# Substitutions in a minibinder against an FAD-dependent oxidoreductase

The target is an FAD-dependent oxidoreductase from Actinomycetes.

Target sequence: MVATGARLPAPWTGLVSGVRGEVLRLRSDDPPRRTVRGWVGGEAVYLVPRGDGRVVLGATSEAHAAPPVLTGGGTLRLLAAARAVWPALDRAELVEGTARDRPATADGLPLVGPSGVPGVVLAAGHYRHGVLLAPLTARLVADHLETGHVDPAVDPRRTTQGAP

Starting binder sequence: HLRQEIERKGERLQRQLRAQGVSESQMRVSYDERRERVVVVIPSLEVTFYVYRHGDNFVVVAEYINPDGQQFNIDIQ

Computed backbone of the complex, before any changes:
């Protein structure tokens, strides 16, 4: 079984991509009191207060092959959105920024099933739901190993066989 | 002029909210002249939306009284 994050080894490199999520951590004397969601020029952002003036500002969402790093462009976009949504954050201390890739498939569903290599079963691409789907993934893998059954919705071959 | 543009974006927000199951009767819509923004209050969902212009962009803000769980699909430019 191959169970990986956003990056699969060859020959499965293209089945799961990274979606970069960049987040900034701020400290403000005038934070929002509750979670705020905003849409600025079509881009979504959120502000989550954590107490003691701490605010989480997020998130960028970019599909790319590069390793997850905090970028200048992502930071600029997040801070510009924060200013538009909650102007008091313009004076906030920028404490930290982080970036992580999240695994994603083209259709947003996981890959659970045969890999095309005998004896290798894939379990990947649990974007947004990885922890919550772990028991289901284990069951789907066990069912496949015992019976050869593959749930069509999660078949790894669906992405190479179902051209749009 | 600016008010009319903001009000048109507010109407678009209302259409998107209705498409997501928020009825017309759940919404209290007003225009805040001082802050130059449309305000949409939805008391049953404990959320308030603001629509205004900031620089070259229109901005939609959803402010929740209860921070848990409300998600809206907003596409307003």
């Amino acid at each position: 079984m191959v169970a990986t994050g956003a990056r699969l080894p060859a020959p499965w490199t293209g089945l799961v991509s990274g979606v970069r999520g960049e987040v900034l951590r701020l400290r403000s004397d005038d934070p929002p009191r509750r979670t705020v969601r905003g849409w600025v020029g079509g881009e979504a952002v959120y502000l989550v207060p954590r107490g003691d003036g701490r605010v989480v500002l997020g998130a960028t969402s970019e599909a790319h092959a590069a390793p997850p790093v905090l970028t200048g462009g992502g930071t600029l976009r997040l801070l510009a959105a924060a200013r538009a949504v909650w102007p008091a954050l313009d004076r906030a201390e920028l404490v930290e920024g982080t970036a992580r890739d999240r695994p994603a498939t083209a259709d947003g569903l996981p890959l659970v099933g045969p890999s095309g290599v005998p004896g290798v079963v894939l379990a990947a691409g649990h974007y947004r739901h990885g922890v919550l789907l772990a028991p289901l993934t284990a069951r789907l893998v066990a069912d496949h190993l015992e019976t050869g059954h593959v749930d069509p919705a999660v078949d790894p071959r669906r992405t190479t066989q179902g051209a749009p | 002029h600016l008010r009319q543009e903001i009000e048109r974006k507010g109407e678009r927000l209302q259409r998107q909210l209705r498409a997501q199951g928020v009825s017309e009767s759940q919404m209290r819509v007003s225009y805040d002249e001082r802050r130059e923004r449309v305000v949409v209050v939805i008391p049953s969902l404990e959320v308030t939306f603001y629509v205004y212009r900031h620089g070259d962009n229109f901005v939609v803000v959803a402010e929740y009284i209860n921070p848990d769980g409300q998600q809206f699909n907003i596409d307003i430019q």

All structures and binding effects described here are computed, not measured.

1. The first mutant carries A62L. In the binder's fourth strand, A62 forms a backbone hydrogen bond with target R37 and rests against target W39. Due to this substitution, the predicted interaction is severely undermined. No reliable binding pose emerges, probably because leucine needs more room than the paired backbones leave beside the tryptophan. The starting sequence remains the working design.

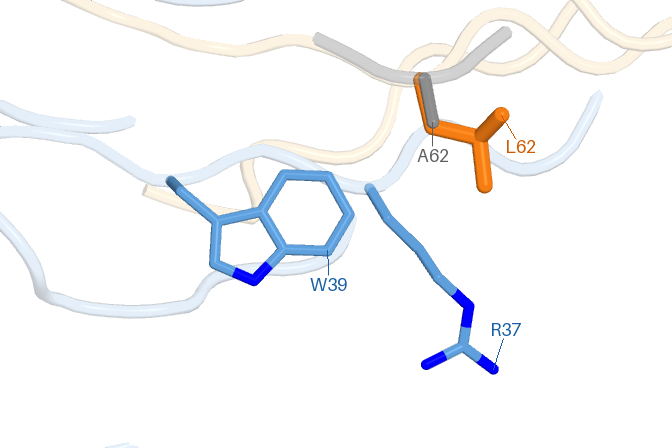
A62L is laid onto the earlier pose, with the old side chain gray, the new one orange, and target R37 and W39 blue. In every panel, a dashed line is a polar contact in that particular model; some don't hold up in repeat predictions, and the text doesn't count them.

2. This mutant combines H54S, V61A and E63R. In the third strand, H54 contacts target R83 and A84; in the fourth, V61 meets target V85 and E63 grazes target W86. Affinity is estimated to be far lower than that of the working design. The binder cannot be placed with confidence. Shortening two side chains that face the target helix may cost packing, although the charge reversal could also contribute.

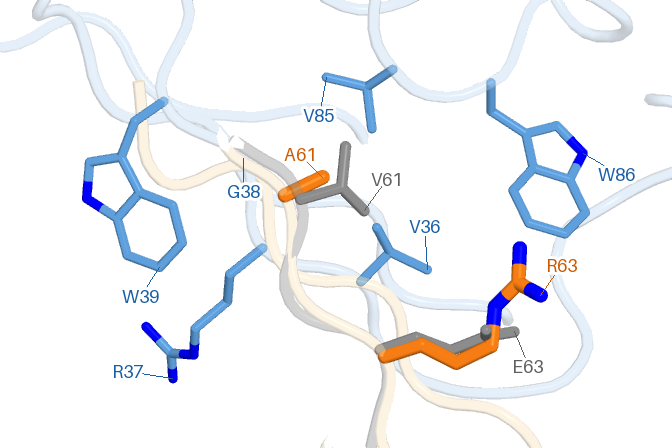
V61A and E63R are overlaid on the earlier pose near target V36 to W39, V85 and W86.

3. Next come V59M, I65Q and F72Q. Strand residue V59 lies against target V40, while loop residues I65 and F72 respectively hydrogen-bond through the backbone to target R34 and brush target W39. Upon these substitutions, the complex is predicted to form much less readily. Its geometry is uncertain. Methionine may fit poorly in the valine's place, but its effect cannot be separated from those of the glutamines.

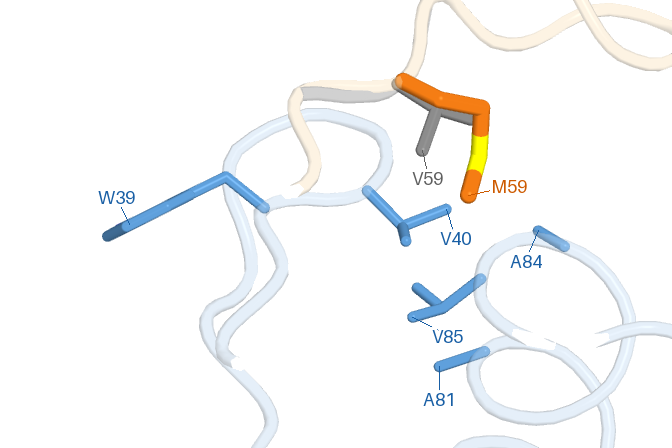
V59M is superimposed on the earlier pose among target W39, V40, A81, A84 and V85.

4. V59A alone shortens the fourth-strand residue that meets target V40. Computed binding strength seems far lower than for the working design. No dependable pose is found, which suggests that valine's branched side chain supplies nonpolar packing, or support for the strand, that alanine cannot.

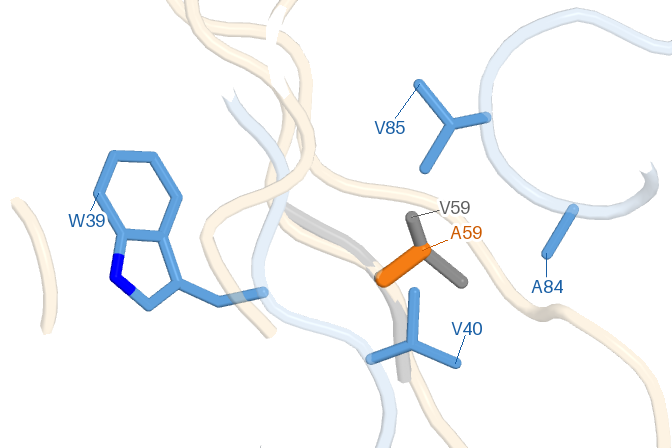
V59A is set on the earlier pose beside target W39, V40, A84 and V85.

5. F58V, V60F and P67Q enter together. The backbones of F58 and V60 pair with target G41 and W39 respectively, and V60 also leans on that tryptophan; loop residue P67 has no lasting contact. Due to these substitutions, the modelled interaction is greatly weakened. The new contacts are unresolved. Phenylalanine at position 60 might crowd the tryptophan, though either accompanying change could be responsible.

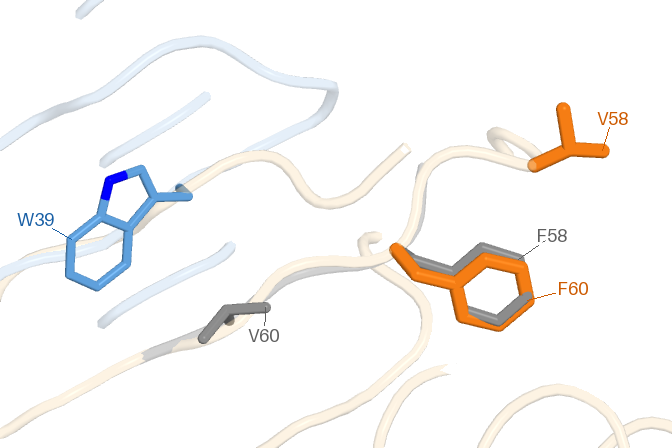
V60F and F58V are laid onto the earlier pose with target W39.

6. This mutant carries Y52M, I65R and F72Y. Third-strand Y52 rests on target A84 and hydrogen-bonds to its backbone, the I65 backbone bonds to target R34, and F72 skims target W39. Estimated affinity falls far below that of the working design. No clear pose results. Loss of the Y52 hydroxyl and a new positive charge near target R34 are both plausible causes.

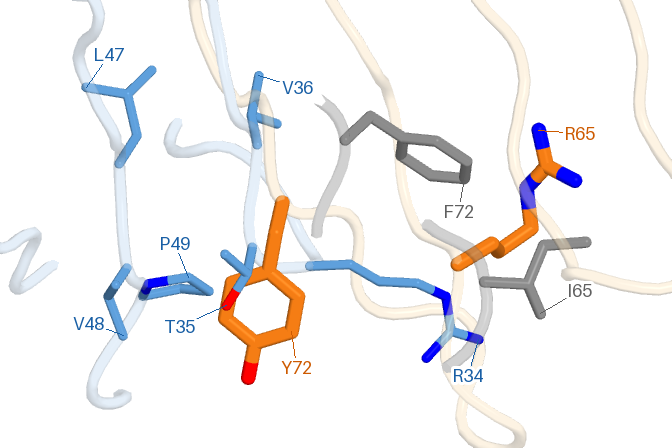
F72Y and I65R are overlaid on the earlier pose near target R34 to V36 and L47 to P49.

7. Y52R changes only the tyrosine that touches and hydrogen-bonds to target A84. Upon this substitution, the complex is expected to form far less readily. The binder has no well-defined placement. Arginine can donate hydrogen bonds, but its flexible, charged side chain apparently cannot replace a hydroxyl held on a rigid ring.

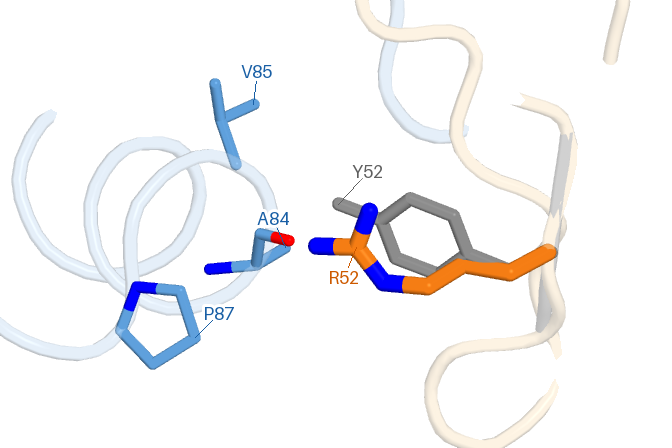
Y52R is superimposed on the earlier pose beside target A84, V85 and P87.

8. F49Y, A62M and Q71Y are combined. Third-strand F49 and loop residue Q71 lightly touch target W39 and R37 respectively, and A62 contacts both. Predicted binding seems much weaker than for the working design. No trustworthy pose emerges. Methionine may overfill position 62, as leucine appears to, but this mutant does not isolate it.

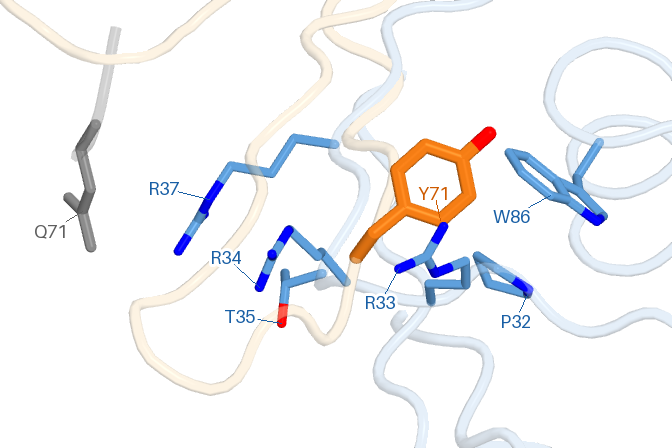
Q71Y is set on the earlier pose near target P32 to T35, R37 and W86.

9. Q70I replaces a loop glutamine that has no persistent contact with the target. Due to Q70I, the predicted interaction is reinforced, and this mutant becomes the working design. The isoleucine makes no persistent contact either. Elsewhere, F49 settles against target W39, Y52 gains a hydrogen bond to the backbone of target V85, and E63 meets target R34, while F58 loses its backbone bond to target G41. The benefit therefore appears indirect, perhaps arising from a change in the loop that adjusts how the binder sits.

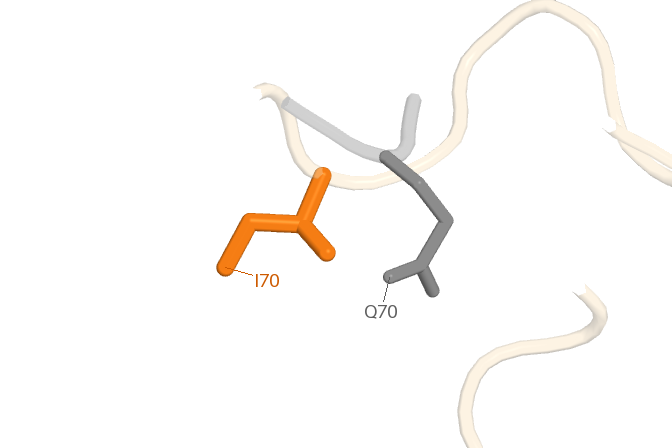
Q70I is shown with no target residue near enough to draw.

10. F49K, V59A and V60I are introduced into the new working design. F49 and V60 both rest on target W39, with which V60 also pairs its backbone, and V59 contacts target V40. The mutant's affinity is estimated to be far lower. Its contacts cannot be assigned reliably. V59A, already damaging alone, may suffice to explain the loss, leaving the other two effects unknown.

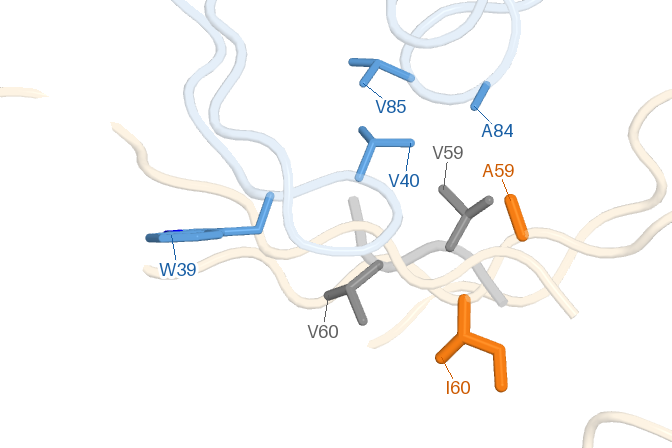
V60I and V59A appear with target W39, V40, A84 and V85.

11. This mutant joins H54F, V60A and I65E. In the working design, H54 touches target A84, V60 pairs with and leans on target W39, and I65 lies against target R34. Upon these substitutions, the complex is predicted to form more readily, and all three are carried forward. F54 spans target R83 and A84, A60 keeps both kinds of contact with the tryptophan, and E65 adds a salt bridge to the packing against target R34. Broader helix coverage, a less crowded strand and complementary charge could each help, but none is tested alone.

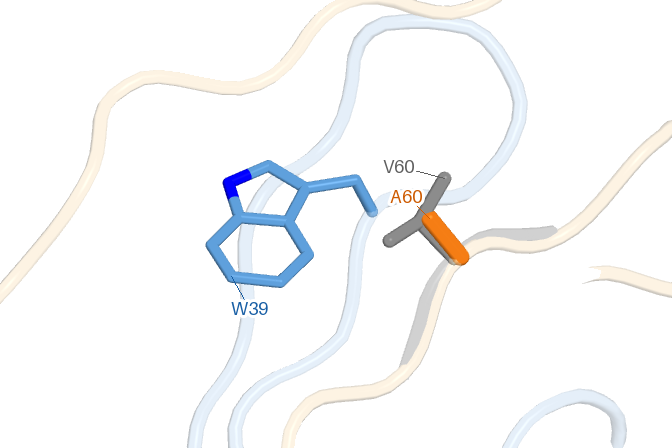
V60A is shown beside target W39.

12. N57L alters a fourth-strand residue lying against target V40. Computed binding strength seems level with the working design, which is retained. Leucine only grazes target V40 and G41, suggesting that the asparagine's packing contributes little and that extra hydrophobicity finds little use here.

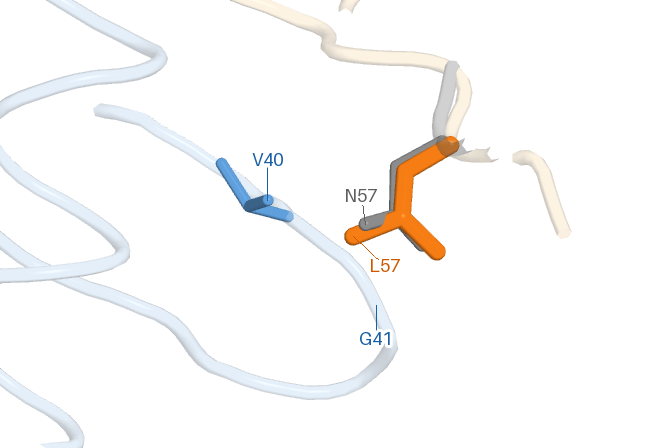
N57L appears next to target V40 and G41.

13. Y52F, V61D and A62S are made together. Y52 hydrogen-bonds to the backbone of target A84 and V85, V61 contacts target V85, and A62 pairs with target R37 while touching target W39. Due to these substitutions, the modelled interaction is badly undermined. No credible pose remains. Phenylalanine lacks the bonding hydroxyl, while aspartate and serine bring charge and polarity to nonpolar contacts; any of these could account for the loss.

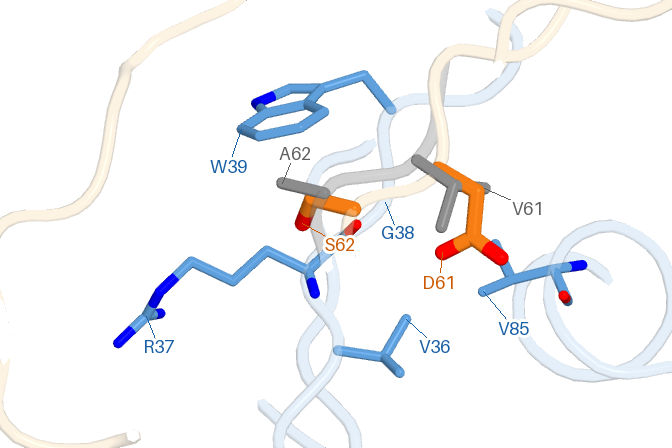
A62S and V61D are laid onto the earlier pose near target V36 to W39 and V85.

14. E11R reverses a charge in the binder's first helix, at a position with no regular target contact. Affinity is estimated to be close to that of the working design, and the substitution is not kept. Arginine likewise finds no lasting partner on the target, which probably explains the indifference.

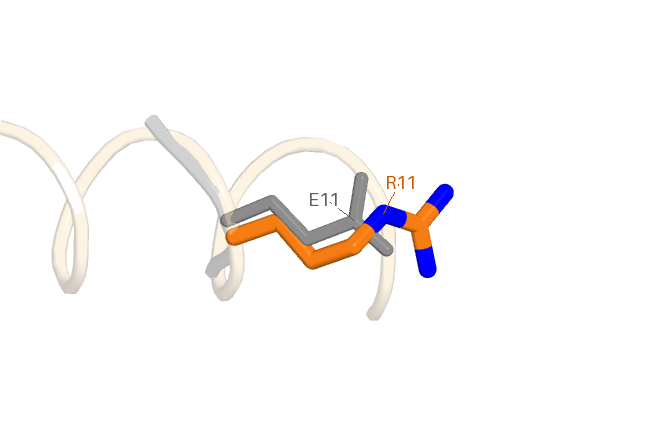
E11R is shown with no target residue within drawing range.

15. Y52I replaces the third-strand tyrosine bonded to the backbone of target A84 and V85. Upon Y52I, the complex is expected to form much less readily. Isoleucine makes only glancing contact with target A84, the hydrogen bonds disappear, and binder N57 loses its packing against target V40. As with arginine, the likely deficit is tyrosine's combination of reach, rigidity and a hydroxyl.

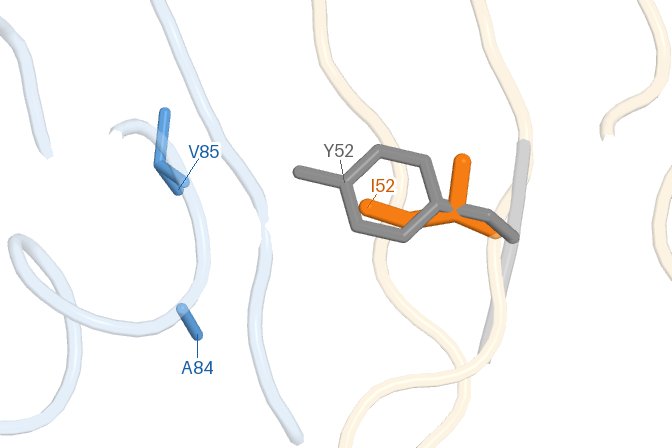
Y52I appears beside target A84 and V85.

16. F54N exchanges the third-strand ring that covers target R83 and A84 for a small amide. Predicted binding strength seems lower than for the working design. Asparagine still meets target A84 but no longer rests on target R83, so the ring's broader surface probably contributes to binding.

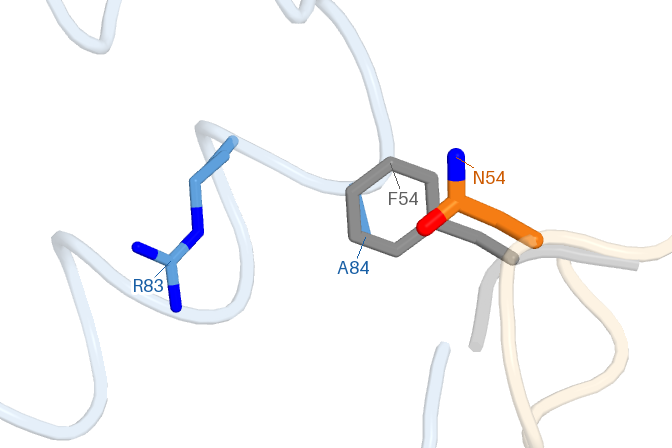
F54N is shown with target R83 and A84.

17. H1S changes the binder's N-terminal residue, which has no sustained contact with the target. With this substitution, the predicted interaction is essentially undisturbed, and the working design stands. Serine also stays out of the interface, the likely reason it matters so little.

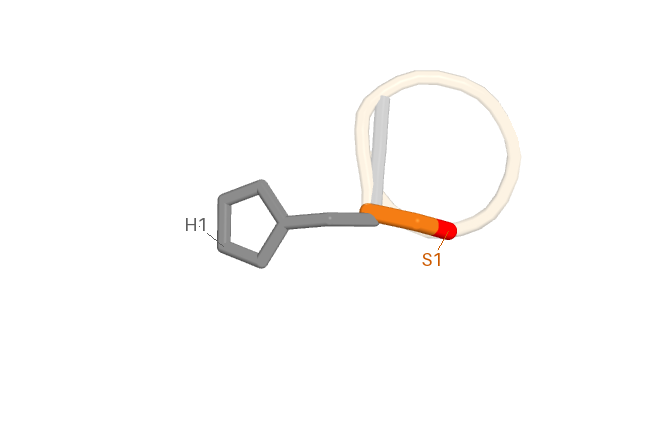
H1S is shown with the old binder laid onto the new pose and no target residue close enough to draw.

The best design overall is mutant 11, which carries H54F, V60A, I65E and Q70I. It is predicted to bind far better than the starting design, and its interface is modelled with confidence.

Final binder sequence: HLRQEIERKGERLQRQLRAQGVSESQMRVSYDERRERVVVVIPSLEVTFYVYRFGDNFVAVAEYENPDGIQFNIDIQ

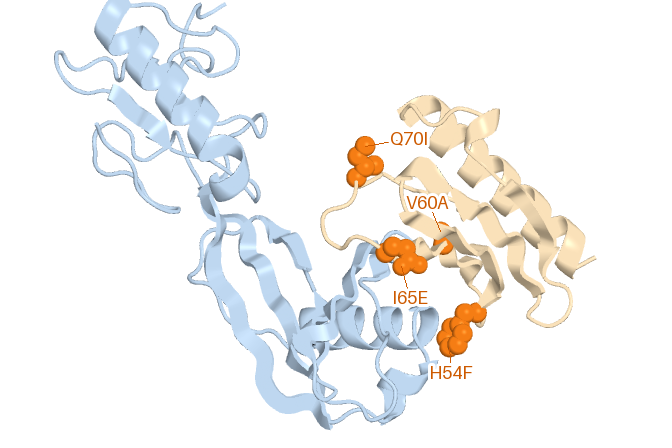
The final complex has the target in pale blue, the binder in pale orange, and the side chains that differ from the start as orange spheres.

Against this target, the predictions favor a binder strand that pairs with a target strand, the backbones of binder A60, A62 and Y64 bonding to target W39, R37 and T35 respectively. Compact, nonpolar side chains suit the middle of this strand: alanines at 60 and 62 beside target W39, and valines at 59 and 61 against target V40 and V85. Binder F49 and I74 add packing around the tryptophan, and Y64 lies against target R37.

At the target helix, the predictions favor tyrosine at binder position 52, for hydrogen bonding to the backbone, and a broad ring such as phenylalanine at 54. Binder E63 and E65 complement target R34, although their separate worth is untested, and isoleucine at 70 appears to help indirectly.

The clearest changes to avoid are enlarging A62 to leucine, trimming V59 to alanine, replacing Y52 and, less severely, shrinking F54 to asparagine. Bulk at 60 and a smaller or charged residue at 61 are also suspect, but only on the evidence of combined substitutions. The changes tried at binder positions 1, 11 and 57 leave predicted binding about the same.